# Design review: a minibinder for a DUF4387 protein

The target is a DUF4387 domain-containing protein from Bacillota.

Target sequence: MRLMDYAEVIRSKNASPFITTLDIFFSDGEKYQTVRDSEAITPQAIAELYKIPLEDVLGIWFVDECLGIKISFLKPVPSDDPTCADLYGAQQSSPLFELNID

Starting binder sequence: PLYLLSKVAGGDKKASIEFIRQALRFAKEHPEDYEALAESIRKEAKKRGISKRERNKINKVLVSVAVFAPDLNEKEIDEFSKFLYHKIILPNN

Predicted complex (target, then binder):
């Protein structure tokens, strides 16, 4: 099953000109625990999905308390390019939708 | 936001959302001081005799605030405060 089949919310935002943040929230603890315990969400998996160096994945936070996951990474395209910045922000959550969860 | 604490423990919706909103804003605007505020809130809840169940809910809010607040704008702070109320405070668990 895919991440989008478990998550209630998957969204992206520009935390700064150079940093993208992804937020994932779940409707219940069982779905959250299935995703967390699957180990599908790792710095390596994020780096592969977004085609960035592993060291550019700044953090992954699993927050059991609100059934949420936060992921932060450095943008592969500089935000001072007006054309790329608009397109980049609109599509940042798409790779996560189809991440395979066992 | 200590003045809201007893109402949050009592389940007051408006007070709980405002408590969370103030915590989110503080964590975003004063990240270096947030953990001291969170610890003060935990100590005050215990001092006031708030039940362990309600103190656990308050702690879940404080932990969630620490992680998500830095990346929220004002509109998102409003939305996330309501989200955390419904996710953490309102449930009977």
């Amino acid at each position: 099953m895919r991440l989008m089949d478990y998550a209630e919310v998957i969204r992206s935002k520009n935390a700064s000109p150079f940093i993208t943040t992804l937020d994932i929230f779940f409707s219940d603890g069982e779905k959250y625990q299935t995703v967390r315990d699957s180990e599908a969400i790792t710095p390596q998996a994020i780096a592969e999905l977004y085609k960035i160096p592993l060291e550019d994945v700044l953090g992954i936070w699993f927050v059991d308390e609100c059934l949420g996951i936060k992921i932060s990474f450095l943008k592969p395209v500089p935000s001072d390019d007006p054309t790329c910045a608009d397109l980049y922000g609109a599509q940042q959550s798409s790779p996560l939708f189809e991440l395979n969860i066992d | 936001p200590l003045y809201l604490l007893s109402k949050v423990a009592g389940g007051d919706k408006k007070a709980s959302i405002e408590f969370i909103r103030q915590a989110l804003r503080f964590a975003k605007e004063h990240p270096e001081d947030y953990e001291a505020l969170a610890e003060s809130i935990r100590k005050e809840a215990k001092k006031r005799g708030i039940s362990k169940r309600e103190r656990n809910k308050i702690n879940k809010v404080l932990v969630s605030v620490a992680v998500f607040a830095p990346d929220l704008n004002e509109k998102e702070i409003d939305e996330f405060s309501k989200f955390l109320y419904h996710k953490i405070i309102l449930p009977n668990n």

All structures and the effects of all edits are inferred from computational predictions, not measured.

## 1. L72Y

The first candidate replaces Leu72, a binder loop residue that only grazes target Lys13. L72Y is predicted to render the binder stickier toward the target, and this candidate becomes the template. Tyr72 hydrogen-bonds to target Asp23, while binder Glu76 settles against target Lys13. The tyrosine hydroxyl probably helps by engaging a polar partner that leucine cannot.

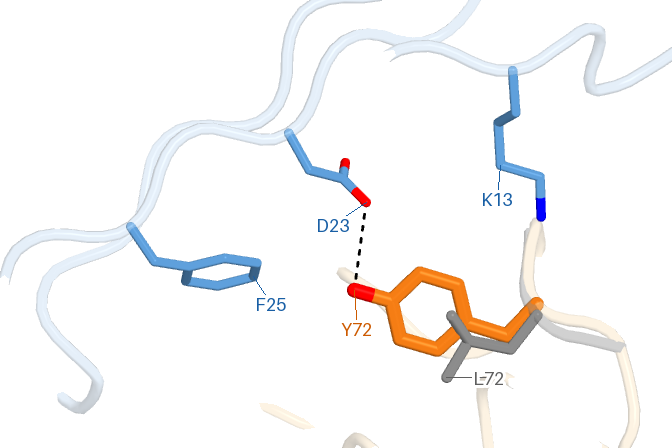
L72Y, with the old side chain in gray, the new one in orange, and target Lys13, Asp23 and Phe25 in blue. Throughout, dashed lines are the polar contacts of just the one model drawn; some don't hold up in repeat predictions, and the text doesn't count them.

## 2. V65A and K87R

Binder Val65, in helix 4, has no lasting target contact. Lys87, in helix 5, hydrogen-bonds to the target's Phe26 backbone and rests against its Cys66. I read the pair as a predicted gain for binding, and both edits join the template.

Ala65 makes no steady contact either. Arg87 keeps the lysine's contacts and adds a salt bridge to target Glu8 and a hydrogen bond to the Cys66 backbone. Its broad guanidinium group is a plausible cause, though neither edit is tested alone.

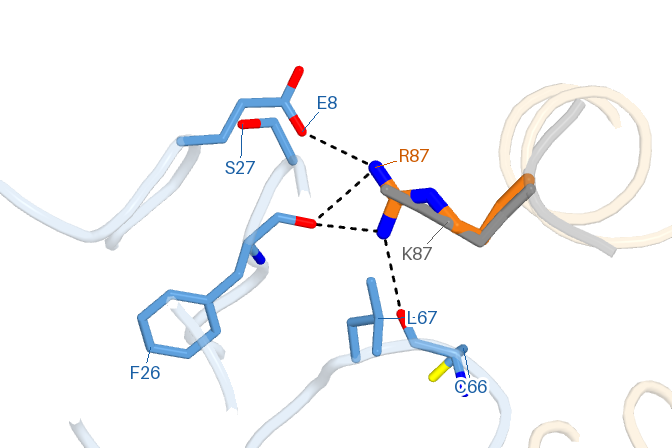
K87R beside target Glu8, Phe26, Ser27, Cys66 and Leu67.

## 3. S6Q and E54V

Binder Ser6 (helix 1) and Glu54 (helix 4) do not engage the target. Editing both leaves predicted binding about as it is, and the template stands. Gln6 and Val54 also stay out of the interface, which likely explains the result.

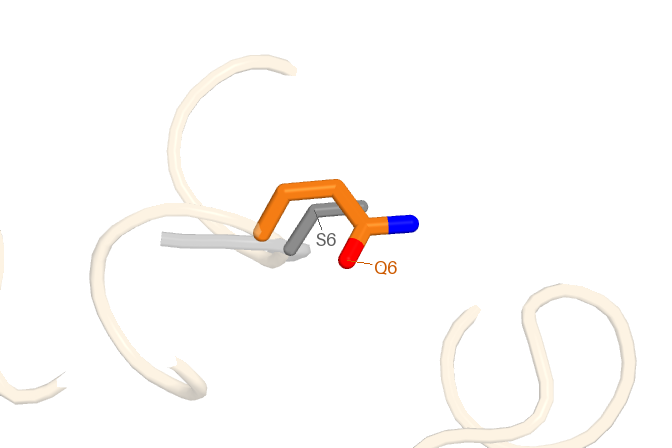
S6Q, with no target residue near enough to draw.

## 4. S64G and R87Q

Binder Ser64, in helix 4, lies against target Cys66, while Arg87 links target Glu8, Phe26 and Cys66. Together the edits seem to diminish predicted affinity sharply, and neither is kept.

Gly64 only brushes target Val63 and Cys66. Gln87 retains the Phe26 backbone bond and meets target Leu67, but loses Glu8 and Cys66. Both the missing charge and glycine's tendency to loosen helices could contribute.

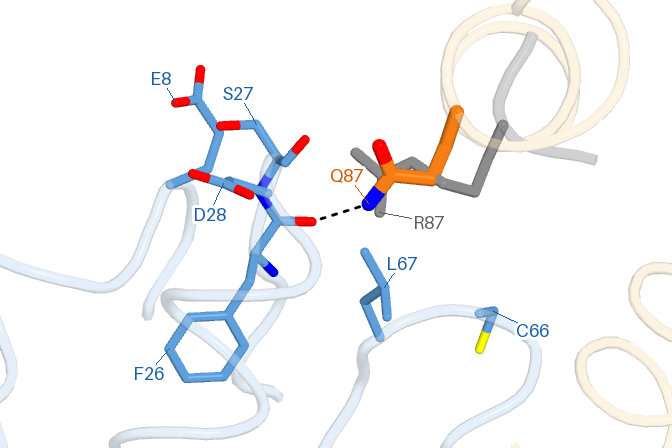
R87Q among target residues including Glu8, Phe26, Cys66 and Leu67.

## 5. F80G and I88F

In binder helix 5, Phe80 rests on target Phe25 and Ile88 on target Cys66. The modelled interaction suffers badly with these edits, so the template is unchanged. The candidate cannot be placed reliably on the target, leaving its contacts unknown. Removing a ring may leave a gap at Phe25, and adding one may crowd Cys66.

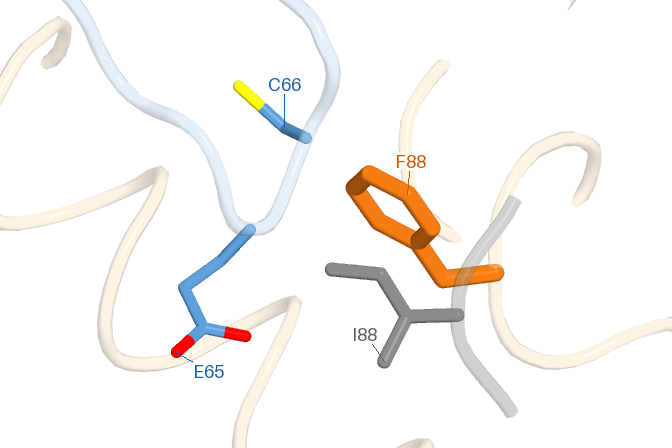
I88F near target Glu65 and Cys66.

## 6. E54V

This candidate edits only binder Glu54, which has no stable partner on the target. In the prediction, E54V makes the binder no more or less sticky to any clear degree, and it is not adopted. Val54 finds no partner either, consistent with candidate 3.

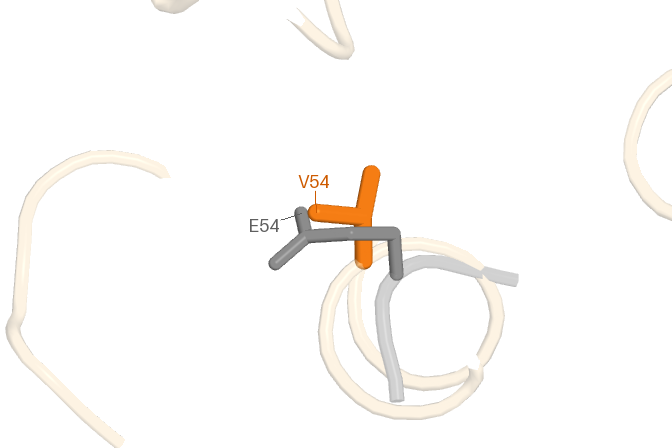
E54V, with no target residue within drawing range.

## 7. V67L and R87T

Binder Val67, in helix 4, nestles against target Trp61, Val63 and Lys70, with a backbone hydrogen bond to Lys70. Arg87 holds target Glu8, Phe26 and Cys66. The pair amounts to a predicted loss for binding and is dropped.

Leu67 keeps Val63 and the backbone bond but loses the other packing, and Thr87 touches only target Leu67. Binder Phe68 and Asp71 also part from target Ile69 and Ala15, respectively. A poorer fit at 67, a short neutral residue at 87, or both may be responsible.

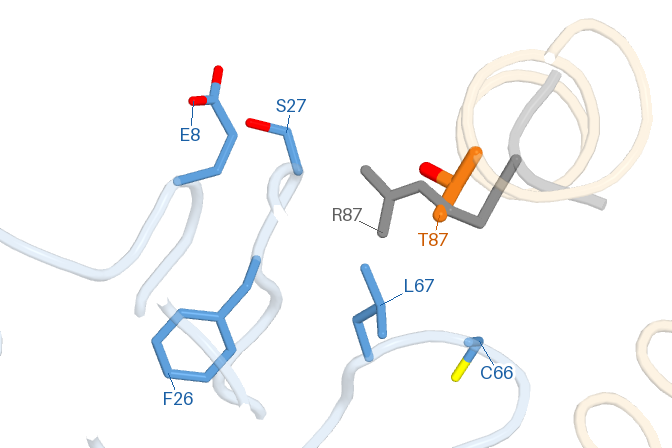
R87T beside target Glu8, Phe26, Ser27, Cys66 and Leu67.

## 8. V67I and F80Y

Binder Val67 sits against target Trp61, Val63 and Lys70, and binder Phe80 against target Phe25. These edits greatly weaken computed binding, and the template stays.

Ile67 and Tyr80 keep the same partners, although binder Glu76 leaves target Lys13. The contacts do not explain so large a drop. One or both sites may have little room for an added methyl or hydroxyl.

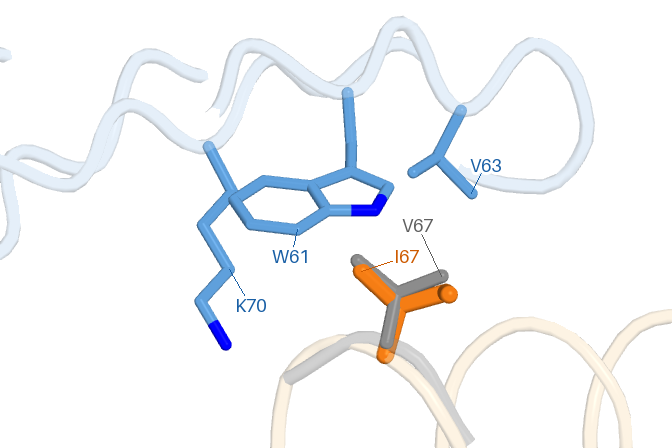
V67I with target Trp61, Val63 and Lys70.

## 9. F83L

Binder Phe83, in helix 5, leans on target Phe25. F83L appears to diminish predicted affinity and is set aside.

Leu83 still reaches Phe25, and binder Glu79 and Leu84 gain contacts with target Arg11 and Cys66, respectively. However, binder Arg87 loses its bond to the Cys66 backbone. The aromatic ring probably fits Phe25 better and may help position the arginine.

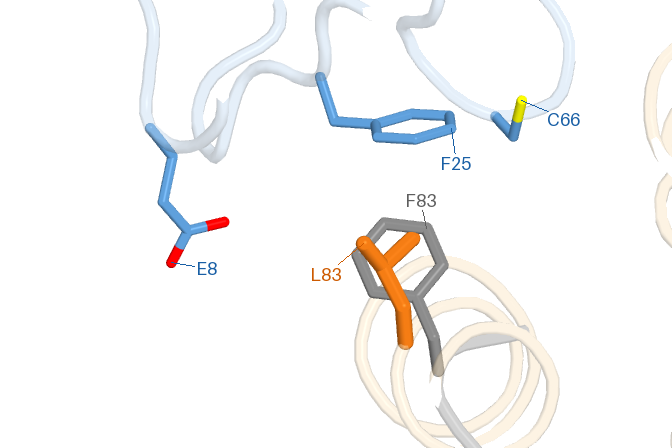
F83L near target Glu8, Phe25 and Cys66.

## 10. A23V

Binder Ala23, in helix 2, makes no sustained contact with the target. The predicted interaction is essentially unaffected by A23V, so the template keeps alanine. Val23 also lies outside the interface, and the fold presumably accommodates its extra bulk.

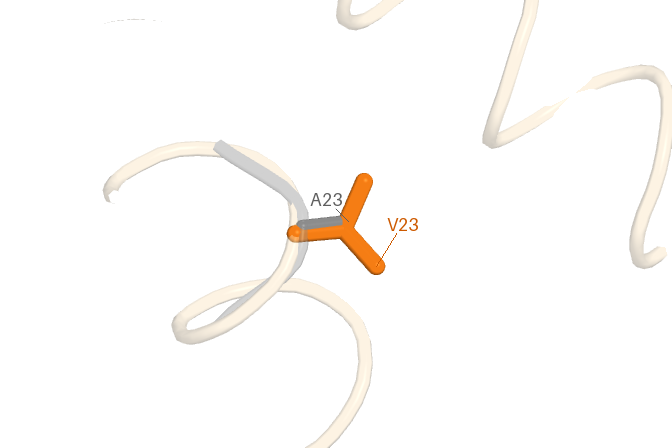
A23V, with no target residue close enough to show.

## 11. Y72L and N92P

In the current template, binder Tyr72 hydrogen-bonds to target Arg11 and Asp23 and lies against Lys13. Asn92, in a binder loop, has no steady partner. The edits are expected to make the binder less sticky, and both are discarded.

Leu72 merely skims Lys13, and Pro92 remains unengaged. Binder Glu76 trades Lys13 for a hydrogen bond to target Tyr88. Candidate 1 points to the lost tyrosine as the likely cause, though proline may contribute.

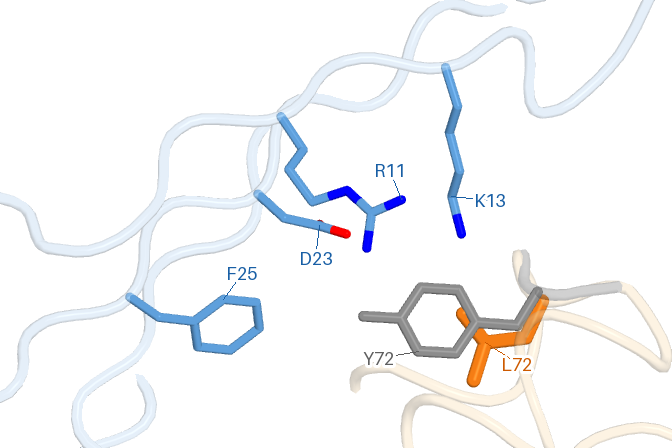
Y72L with target Arg11, Lys13, Asp23 and Phe25.

## 12. D71R and F83Y

Binder loop residue Asp71 forms a salt bridge with target Lys70, touches Ala15 and makes a backbone hydrogen bond to Lys13. Binder Phe83 rests on target Phe25. As I see it, the pair is a large predicted loss for binding, and the template holds.

No dependable binding arrangement emerges. Arginine would put positive charge near the target's lysines, a plausible source of repulsion, but its effect is not isolated.

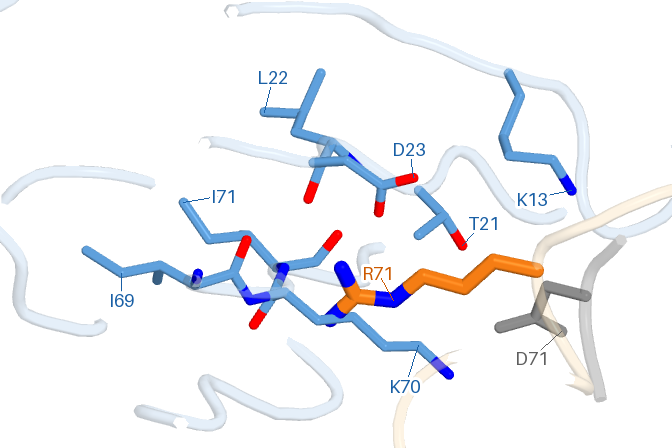
D71R laid onto the template's pose, near target residues including Lys13, Thr21, Asp23 and Lys70.

## 13. L2M and L37Y

Binder Leu2 (helix 1) and Leu37 (helix 3) have no persistent target contacts. Editing them strengthens predicted binding, and this candidate becomes the template. Met2 and Tyr37 do not engage the target either, so contacts offer no explanation. Either edit might act indirectly through the binder's fold.

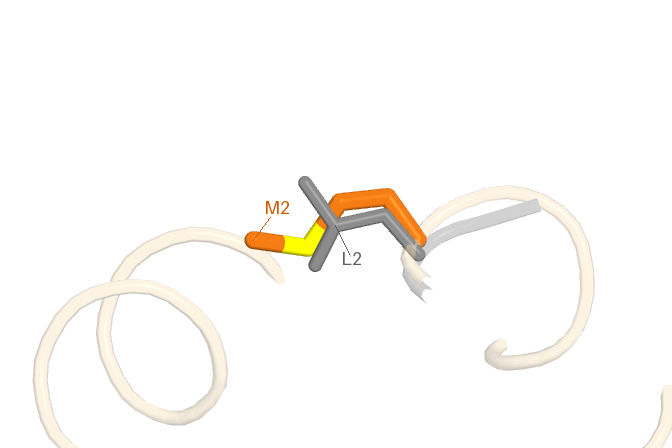
L2M, with no target residue near enough to appear.

## 14. S64Q

Binder Ser64 sits against target Cys66. S64Q seems to diminish computed affinity severely and is not carried forward. The prediction settles on no trustworthy placement for the binder. Glutamine is probably too long for a spot where helix 4 runs close to the target.

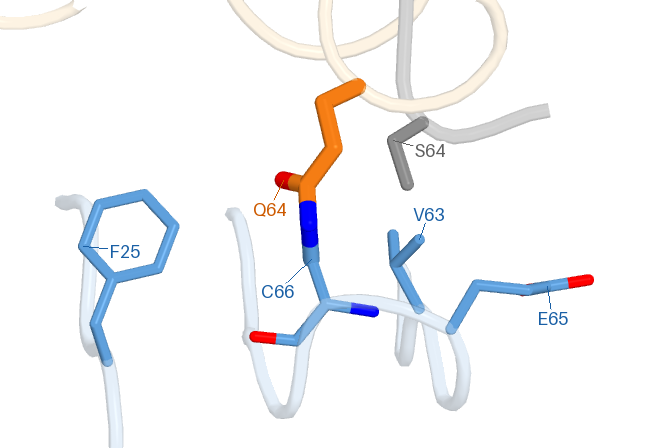
S64Q near target Phe25, Val63, Glu65 and Cys66.

## 15. V67F and I88H

Binder Val67 contacts target Trp61, Val63 and Lys70, while binder Ile88 now only grazes target Glu65 and Cys66. The predicted interaction suffers greatly, and neither edit is retained.

Phe67 keeps Trp61, Val63 and the backbone bond to Lys70 but no longer packs against that lysine. His88 has no steady contact. An oversized ring at 67 is one possible cause, and added polarity at 88 is another.

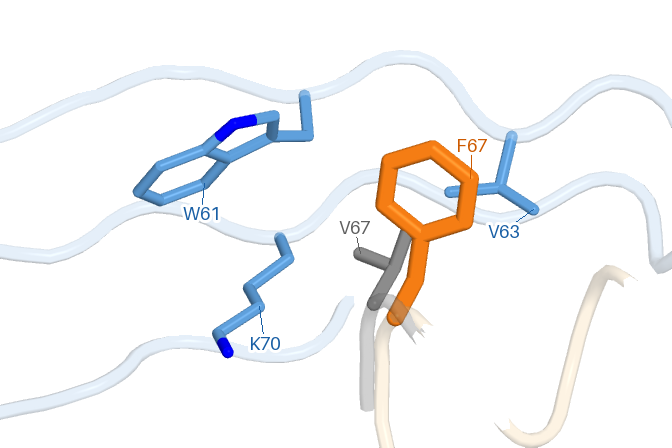
V67F with target Trp61, Val63 and Lys70.

## 16. Y72D and F83Y

Binder Tyr72 engages target Arg11, Lys13 and Asp23, and binder Phe83 meets target Phe25. As modelled, the edits render the binder less sticky, and the template is unchanged.

Asp72 forms salt bridges with Arg11 and Lys13 but sits near the like-charged Asp23. Tyr83 keeps Phe25 and hydrogen-bonds to the target backbone at Phe26 and Cys66. Binder Phe68, Glu79 and Arg87 gain contacts, yet Asp71 loses its bond to Lys13 and Arg87 its bond to Cys66. Charge repulsion and competition for backbone partners may outweigh the additions.

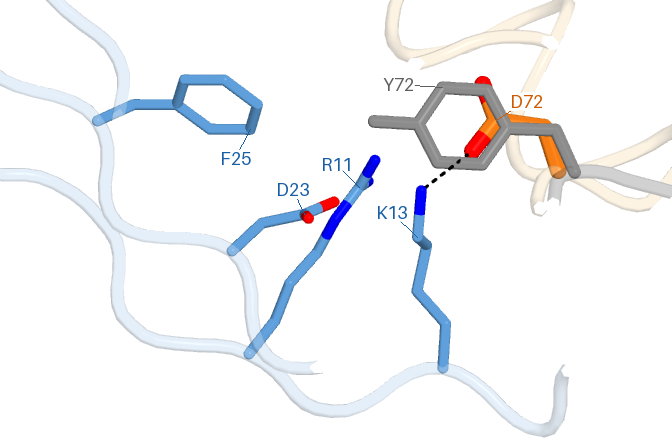
Y72D with target Arg11, Lys13, Asp23 and Phe25.

## The resulting design

Candidate 13 is the best overall, carrying L2M, L37Y, V65A, L72Y and K87R. It is predicted to bind far better than the starting design, with a confidently modelled interface.

Final binder sequence: PMYLLSKVAGGDKKASIEFIRQALRFAKEHPEDYEAYAESIRKEAKKRGISKRERNKINKVLVSAAVFAPDYNEKEIDEFSKFLYHRIILPNN

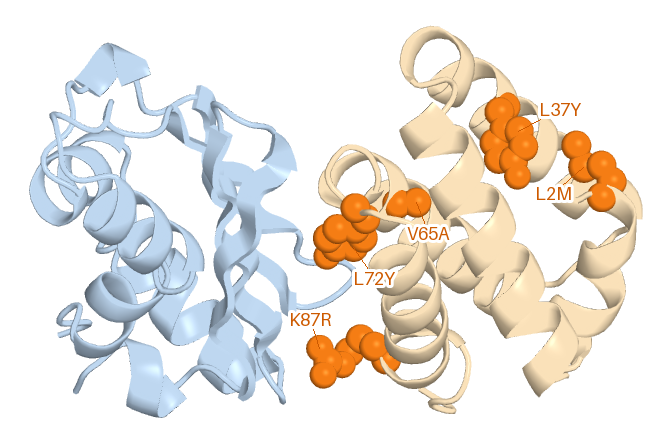
The final complex, with the target in pale blue, the binder in pale orange and side chains that differ from the start as orange spheres.

## What this target wants from a binder

The predictions favor a closely fitted hydrophobic center supplied by binder helices 4 and 5. Val67 suits target Trp61, Val63 and Lys70, while Phe68, Phe80 and Phe83 gather around target Phe25. A small serine at binder position 64 fits against target Cys66. Binder Lys60 and Val63 rest on target Glu65, but like Phe68 they are never edited, so their preferences are untested.

Around that center, the predictions favor matched polar groups. Binder Asp71 offers an acid to target Lys70. Tyr72 offers a neutral hydroxyl to the oppositely charged target Arg11 and Asp23. Arg87 supplies a long, positive hydrogen-bond donor for target Glu8 and the Phe26 and Cys66 backbone.

Single edits argue against glutamine at binder position 64 and leucine at 72 or 83. Paired edits, which cannot assign blame, advise caution with glycine at 64 or 80, larger residues at 67, arginine at 71, aspartate at 72, tyrosine at 80 or 83, shorter neutral residues at 87, and rings at 88. Edits outside the interface mostly leave predicted binding alone, although the predictions favor keeping Met2 and Tyr37 together.